Side-chain replacements in a nanobody designed against an Alysiella DUF6314 protein

The target is a DUF6314 domain-containing protein from Alysiella, possibly a single domain of the full protein. Its site is formed largely by strands, bordered by loops, and mixes hydrophobic with charged side chains. The binder is a 114-residue nanobody, numbered sequentially along its chain, as is the target. All structures and binding outcomes below are computed, and none is measured.

Target sequence: MLLGIQNRFRQITSLTFTSRSQAGSQMNWHMNGTGTVAVRETPQSLDFDETITLSNGRIAHDKKRWRFSGSQLYFDRFRNGDYEQIFEFAYQNGEWVLQKHYWCDPDDYHASLQIEPQLIVFTIYVHSSRKNECLRYEYVAK

Starting nanobody: QVQLQESGGGLVQAGGSLRLSCAASGSIISGAYVGWYRQAPGKQREFVAISPIFLTIYAGSVKGRFTISRDNAKNTVYLQMNSLEPEDTAVYYCNVKDGSDNYWGQGTQVTVSA

Here is the predicted structure of the unmutated complex.
Amino acid sequence: MLLGIQNRFRQITSLTFTSRSQAGSQMNWHMNGTGTVAVRETPQSLDFDETITLSNGRIAHDKKRWRFSGSQLYFDRFRNGDYEQIFEFAYQNGEWVLQKHYWCDPDDYHASLQIEPQLIVFTIYVHSSRKNECLRYEYVAK
Amino acid sequence: QVQLQESGGGLVQAGGSLRLSCAASGSIISGAYVGWYRQAPGKQREFVAISPIFLTIYAGSVKGRFTISRDNAKNTVYLQMNSLEPEDTAVYYCNVKDGSDNYWGQGTQVTVSA
């Protein structure tokens, strides 16, 4: 879906989060959570403030930024006091396709973005000699 | 074999701010669990802030006042501490967990005077 994608993100209010270490990983990163998204719009972006209640009862937080430019979509994450661009997606043949992996030595990051009628699925993969991790965010509007 | 070096501790008045830094030898901060813990005299070490990949978790007593962050390019973890109170007085320790490997720094003293 190319048209109306920014409005879909604007309407998000909640999320489900999972993290899983996959075959070959040495990390044992298994987390589940549900939570809320407070969306703040700026002239250049939709800023997500995420609050996640993890299955162990702890409350986790994250800040994400989404920037929309025609058939391109940028994902930034709040780090070290400011937002850093992590991924760029381009709309190609009905899908949002990751344009480049994010490299942060020794880790390789890539992602997928699936836009469904009532669900946005954002999945981040982390790979290295020690890591094979999958983080999945399922976003829902009211 | 990873070494962690904390800095930025010191004496500060109540209501003040400090920024702690934890420099790691080698590129281990990316994708690791990073955290700050503290230990006051006569007490057990307690978590202050921990950050699994893409998340942050704060102890209730510091939420809203402290912020953990990391700079992967500098291989450094930070703890920004605002609105400091005398009860925050402790030795602060940096921790990095990478699978079964668990690394601790030597600690940096933070003292908050009334």
């Amino acid at each position: 879906m190319l048209l109306g994608i920014q409005n879909r993100f604007r309407q998000i209010t909640s999320l489900t989060f999972t993290s899983r270490s996959q075959a070959g990983s040495q990390m044992n990163w298994h987390m589940n959570g549900t939570g809320t998204v407070a969306v703040r719009e700026t002239p250049q972006s939709l800023d997500f403030d995420e609050t996640i209640t993890l299955s162990n009862g702890r409350i986790a937080h994250d800040k994400k930024r989404w920037r929309f430019s025609g058939s391109q979509l940028y994902f930034d994450r709040f780090r070290n006091g400011d937002y850093e661009q992590i991924f760029e997606f381009a709309y190609q043949n009905g899908e949002w396709v990751l344009q480049k992996h994010y490299w942060c030595d020794p880790d390789d990051y890539h992602a997928s973005l699936q836009i469904e009628p009532q669900l946005i699925v954002f999945t981040i993969y982390v790979h290295s000699s020690r890591k094979n991790e999958c983080l999945r965010y399922e976003y829902v509007a009211k | 074999q990873v070494q962690l070096q904390e800095s930025g501790g010191g004496l500060v008045q109540a209501g003040g701010s400090l920024r702690l830094s934890c420099a790691a030898s080698g590129s281990i901060i990316s994708g690791a669990y990073v955290g700050w813990y503290r230990q006051a005299p006569g007490k057990q070490r307690e978590f202050v802030a921990i950050s699994p990949i893409f998340l942050t978790i704060y102890a209730g007593s510091v939420k809203g006042r402290f912020t953990i962050s990391r700079d992967n390019a500098k291989n450094t973890v930070y703890l920004q501490m605002n609105s400091l109170e005398p009860e925050d007085t402790a030795v602060y320790y940096c921790n990095v967990k990478d699978g079964s490997d668990n690394y601790w720094g030597q600690g940096t003293q933070v003292t908050v005077s009334a």

In the starting model, the binder's CDR2 lies against the target's Phe17, Trp29, Met31, Tyr109 and Leu135. CDR1 hydrogen-bonds to target Cys104 and Tyr109, while CDR3 forms salt bridges with target Arg130 and Lys131. Each candidate is made from the best design so far, the incumbent, and compared with it. Replacements always refer to the binder.

The first candidate carries G99F in CDR3, where the glycine only grazes target Gln26, Met27 and Arg130. The modelled interface is plausibly less stable, and the starting design remains the incumbent. No reliable pose emerges. The loop may need the small size or backbone freedom of glycine.

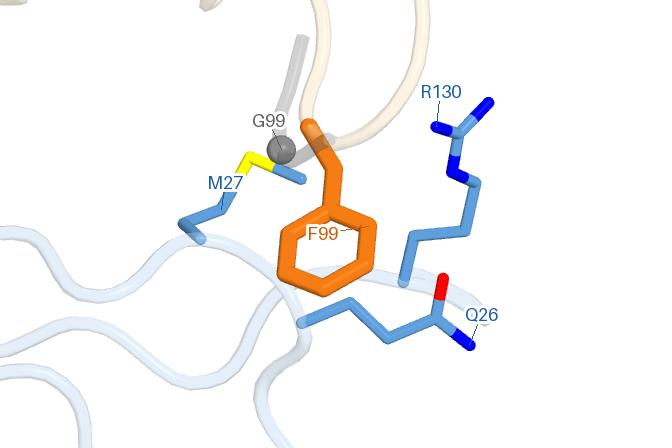
G99F beside target Gln26, Met27 and Arg130, with the old side chain gray, the new one orange and target residues blue. Throughout, dashed lines are the polar contacts of just the one model drawn; only those that persist from model to model count as bonds in the text.

The next candidate combines G31R in CDR1 with F54R in CDR2. The backbone of Gly31 hydrogen-bonds to target Tyr109, and Phe54 rests against target Arg77, Tyr109, Ile124 and Leu135. This variant is expected to fall far short of the incumbent in binding, and it cannot be placed with confidence. A positive charge among hydrophobic residues and beside Arg77 is a likely liability, although either replacement could be responsible.

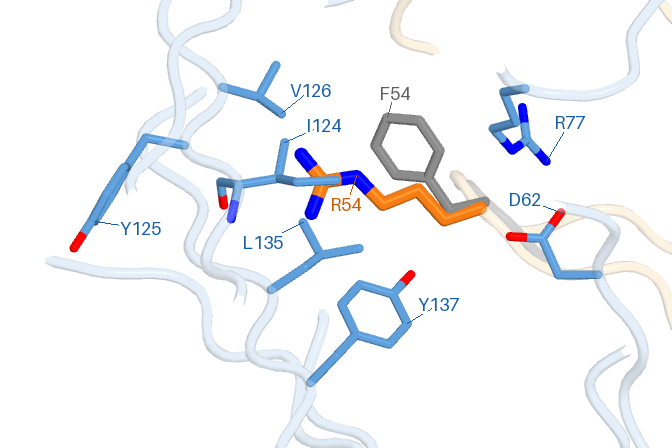
F54R, overlaid on the earlier pose, among target Asp62, Arg77, Ile124, Leu135 and Tyr137.

G31K again replaces the glycine bonded to target Tyr109, now alongside S100Q in CDR3, where the serine brushes target Gln26 and Arg130. The pair lowers predicted affinity. Lys31 lies against target Asp105 and Pro106 and forms a salt bridge with the aspartate, while Gln100 remains peripheral. The pose shifts, and binder Ile53 leaves target Trp29 and Leu135, so the new ion pair may come at the expense of hydrophobic packing.

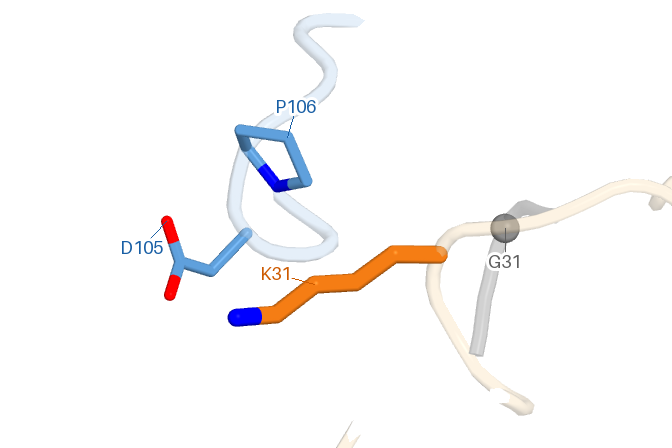
G31K near target Asp105 and Pro106, with the old binder overlaid on the new pose.

Another candidate pairs I53L in CDR2 with D98N in CDR3. Ile53 packs against target Trp29, Tyr109 and Leu135; Asp98 forms salt bridges with target Arg130 and Lys131 and a backbone hydrogen bond to Arg130. The computed interface is plausibly more stable, and this candidate becomes the incumbent. Leu53 now meets target Val126, Glu133 and Leu135, while Asn98 gives up the salt bridges but keeps the hydrogen bond and rests on Arg130. Binder Gly31 gains a backbone bond to target Lys131, and binder Tyr33 reaches target Met27. Leucine, which branches farther from the backbone than isoleucine, may fit this surface better, but the two contributions cannot be separated.

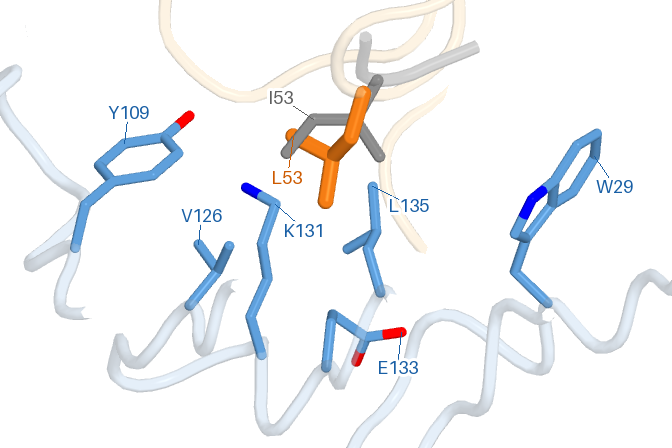
I53L among target Trp29, Tyr109, Val126, Glu133 and Leu135.

Y58R replaces a CDR2 tyrosine that makes only glancing contact with target Ile59 and His61. The variant is expected to bind far more weakly than the incumbent. The arginine is just as marginal, so local contacts do not explain the result. The effect may be indirect, since binder Tyr33 loses target Met27 and binder Leu53 loses target Val126.

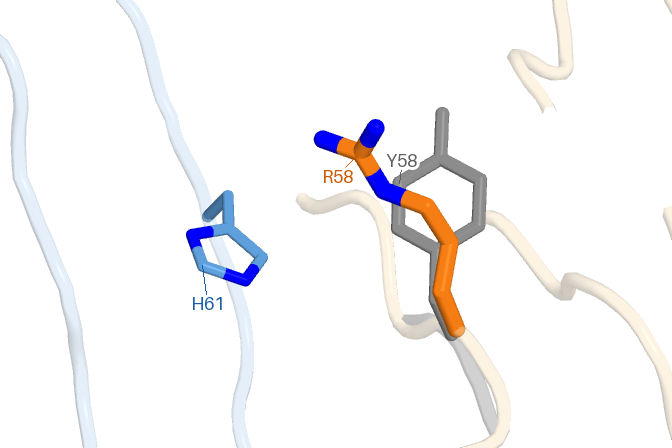
Y58R beside target His61.

F54E and G99H together replace the ring lying against target Arg77, Tyr109, Ile124 and Leu135, and the glycine near target Gln26 and Met27. Predicted affinity drops sharply, and no dependable pose is found. Glutamate could in principle pair with Arg77, but it probably suits the hydrophobic neighbours poorly. The histidine may also disturb CDR3.

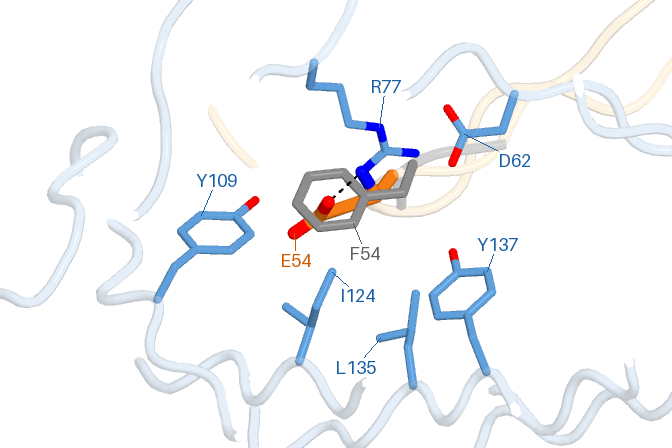
F54E among target Asp62, Arg77, Tyr109, Ile124 and Leu135.

N98R alters the asparagine that rests on target Arg130 and bonds to it through the backbone. The modelled interface is plausibly less stable. The hydrogen bond survives, but Arg98 brings its positive charge close to that of Arg130, making repulsion the likely cost.

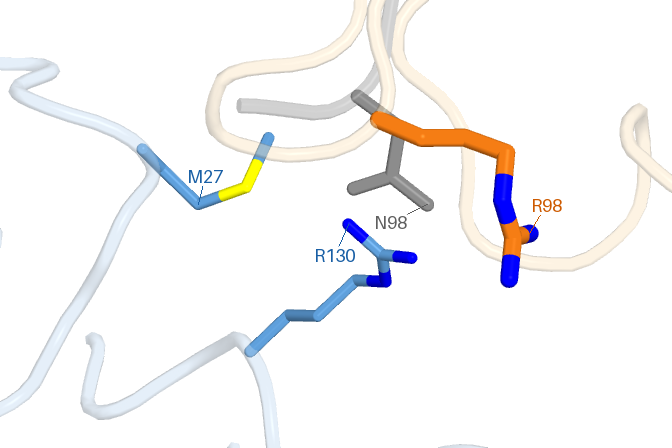
N98R beside target Met27 and Arg130.

L55A shortens a CDR2 leucine that sits against target Phe17 and Ala60. The variant is expected to fall well short of the incumbent in binding, and its placement is uncertain. A lone methyl group probably cannot fill the hydrophobic space that leucine occupies.

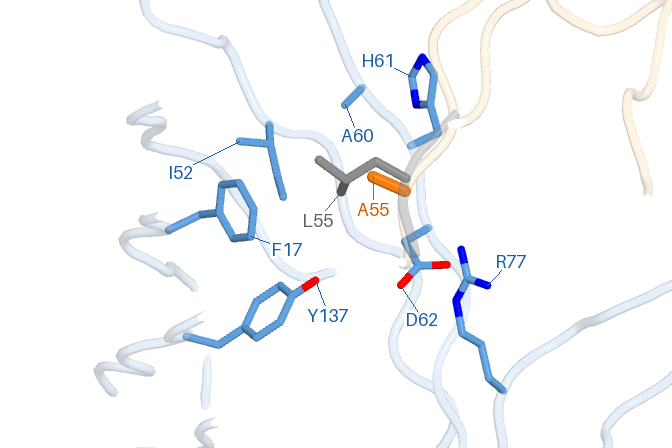
L55A among target Phe17, Ala60, His61 and Asp62.

L55I changes the same leucine, this time together with N98L at the contact with target Arg130. The combination lowers predicted affinity. Ile55 retains target Phe17 but not Ala60, and neighbouring binder Phe54 loses target Leu135. Leu98 keeps the backbone bond and touches target Met27 as well as Arg130. Shape may therefore matter at position 55 as well as hydrophobicity, though Leu98 could share the blame.

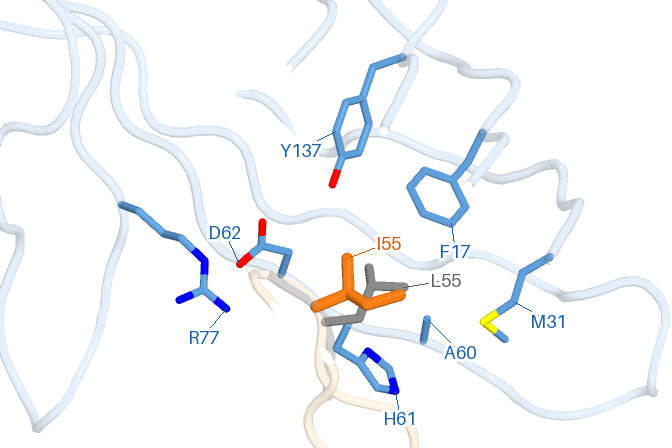
L55I among target Phe17, Met31, Ala60 and Asp62.

G31Y replaces the glycine now bonded to target Lys131, and F54S the ring against target Arg77, Tyr109, Ile124 and Leu135. The computed interface is plausibly much less stable, with no trustworthy pose. Tyrosine may crowd the close approach of CDR1, serine may leave a hydrophobic patch uncovered, or both.

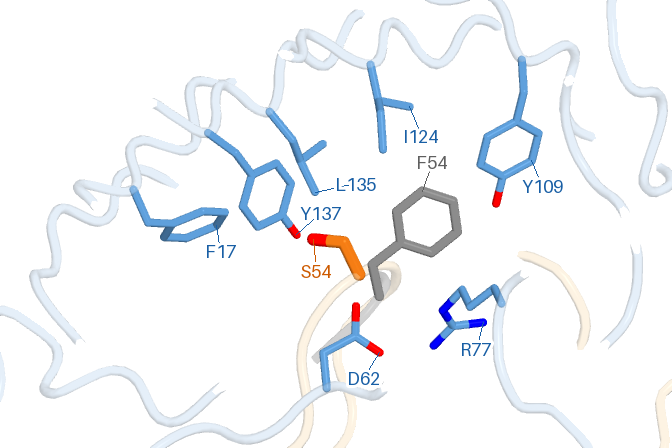
F54S, overlaid on the earlier pose, among target Arg77, Tyr109, Ile124 and Leu135.

L55I is next combined with G99I, altering the contact with target Phe17 and Ala60 and the glycine beside target Gln26 and Met27. Binding is expected to be far weaker than the incumbent's, and the model settles on no clear arrangement. The earlier Ile55 candidate retained a pose, which casts suspicion on Ile99 without isolating it.

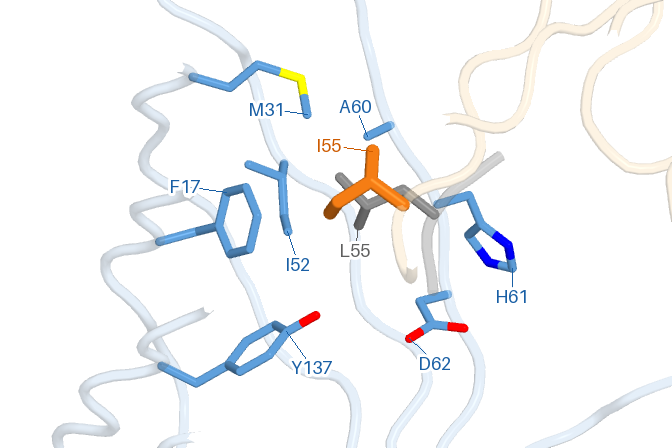
L55I beside target Phe17, Met31, Ala60 and His61.

G31K is paired with D101E in CDR3. Gly31 bonds through its backbone to target Lys131, and Asp101 forms a salt bridge with target Arg130. Predicted affinity falls steeply, and the pose is unresolved. Lysine may be unwelcome so near Lys131, and the longer glutamate may misplace its carboxylate.

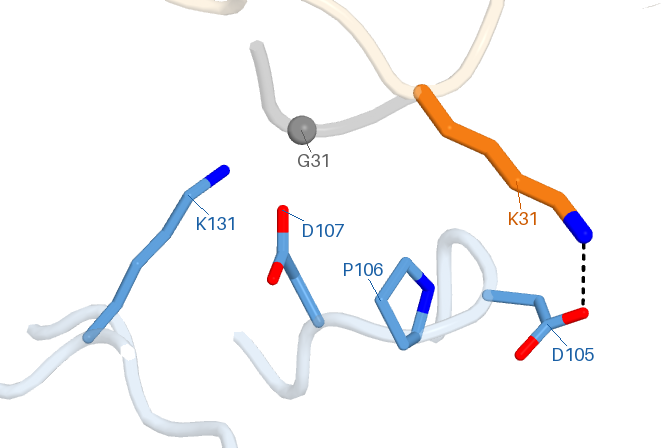
G31K near target Asp105, Pro106, Asp107 and Lys131.

G99L alone replaces the glycine that skims target Gln26 and Met27. The modelled interface is plausibly far less stable, again without a credible pose. Together with G99F, this suggests that a residue with few contacts can still matter, perhaps by permitting the loop's conformation.

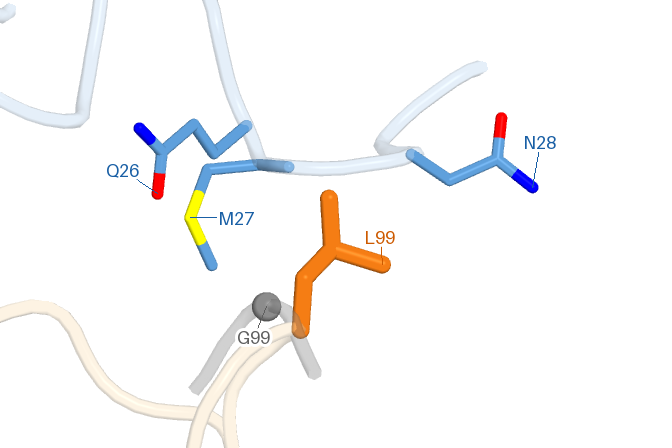
G99L beside target Gln26, Met27 and Asn28.

T56S removes a methyl group from the CDR2 threonine whose backbone hydrogen-bonds to the backbone of target His61. The variant is expected to surpass the incumbent in binding by a wide margin, and it takes its place. Ser56 keeps that bond, and binder Tyr58 adds a second backbone pairing, with target Ile59. Binder Phe54 exchanges target Ile124 and Leu135 for Arg79, while binder Leu55 exchanges target Ala60 for Asp62. The unbranched serine may let CDR2 align more closely with the target strand.

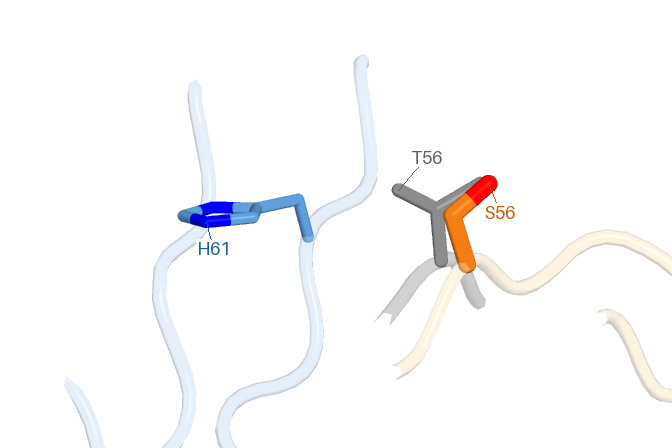
T56S beside target His61.

N98D and D101E alter the two CDR3 residues holding target Arg130, the first by packing and a backbone bond, the second by a salt bridge. The pair greatly lowers predicted affinity. Asp98 regains a salt bridge with Arg130, but Glu101 scarcely reaches it. The pose shifts, and binder Gly31, Tyr33 and Leu53 lose target Lys131, Met27 and Val126, respectively. Moving the ion pair may pull the binder out of register, though neither replacement is isolated.

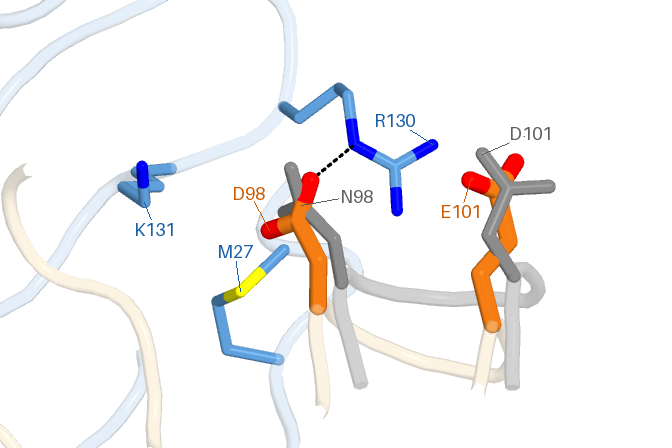
N98D and D101E near target Met27, Arg130 and Lys131.

The best design overall carries I53L, T56S and D98N. Its interface is modelled with confidence, and it is predicted to bind far better than the starting nanobody.

Final nanobody: QVQLQESGGGLVQAGGSLRLSCAASGSIISGAYVGWYRQAPGKQREFVAISPLFLSIYAGSVKGRFTISRDNAKNTVYLQMNSLEPEDTAVYYCNVKNGSDNYWGQGTQVTVSA

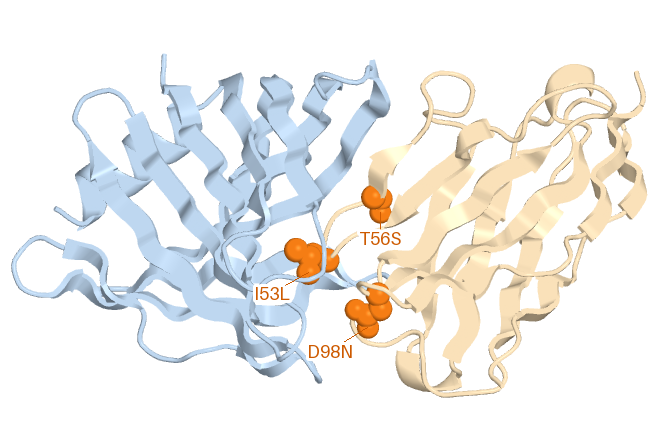
The final complex, with the target pale blue, the binder pale orange and side chains that differ from the start shown as orange spheres.

Against this target, the predictions favor an interface centred on a largely hydrophobic CDR2. They favor leucine at binder position 53 against target Val126 and Leu135, phenylalanine at 54 against target Arg77, Arg79 and Tyr109, and leucine at 55 against target Phe17. A small serine at 56 and tyrosine at 58 accompany backbone pairing with target His61 and Ile59. In CDR3, neutral Asn98 and the short acid Asp101 are the preferred partners for target Arg130, and glycine is preferred at binder positions 31 and 99.

Single replacements argue most directly against bulk at 99, truncation at 55, and arginine at 58 or 98. Paired replacements also discourage polar or charged residues at 54, large ones at 31, and glutamate at 101. A new salt bridge is not favored in the models when it comes with a shifted pose and lost packing.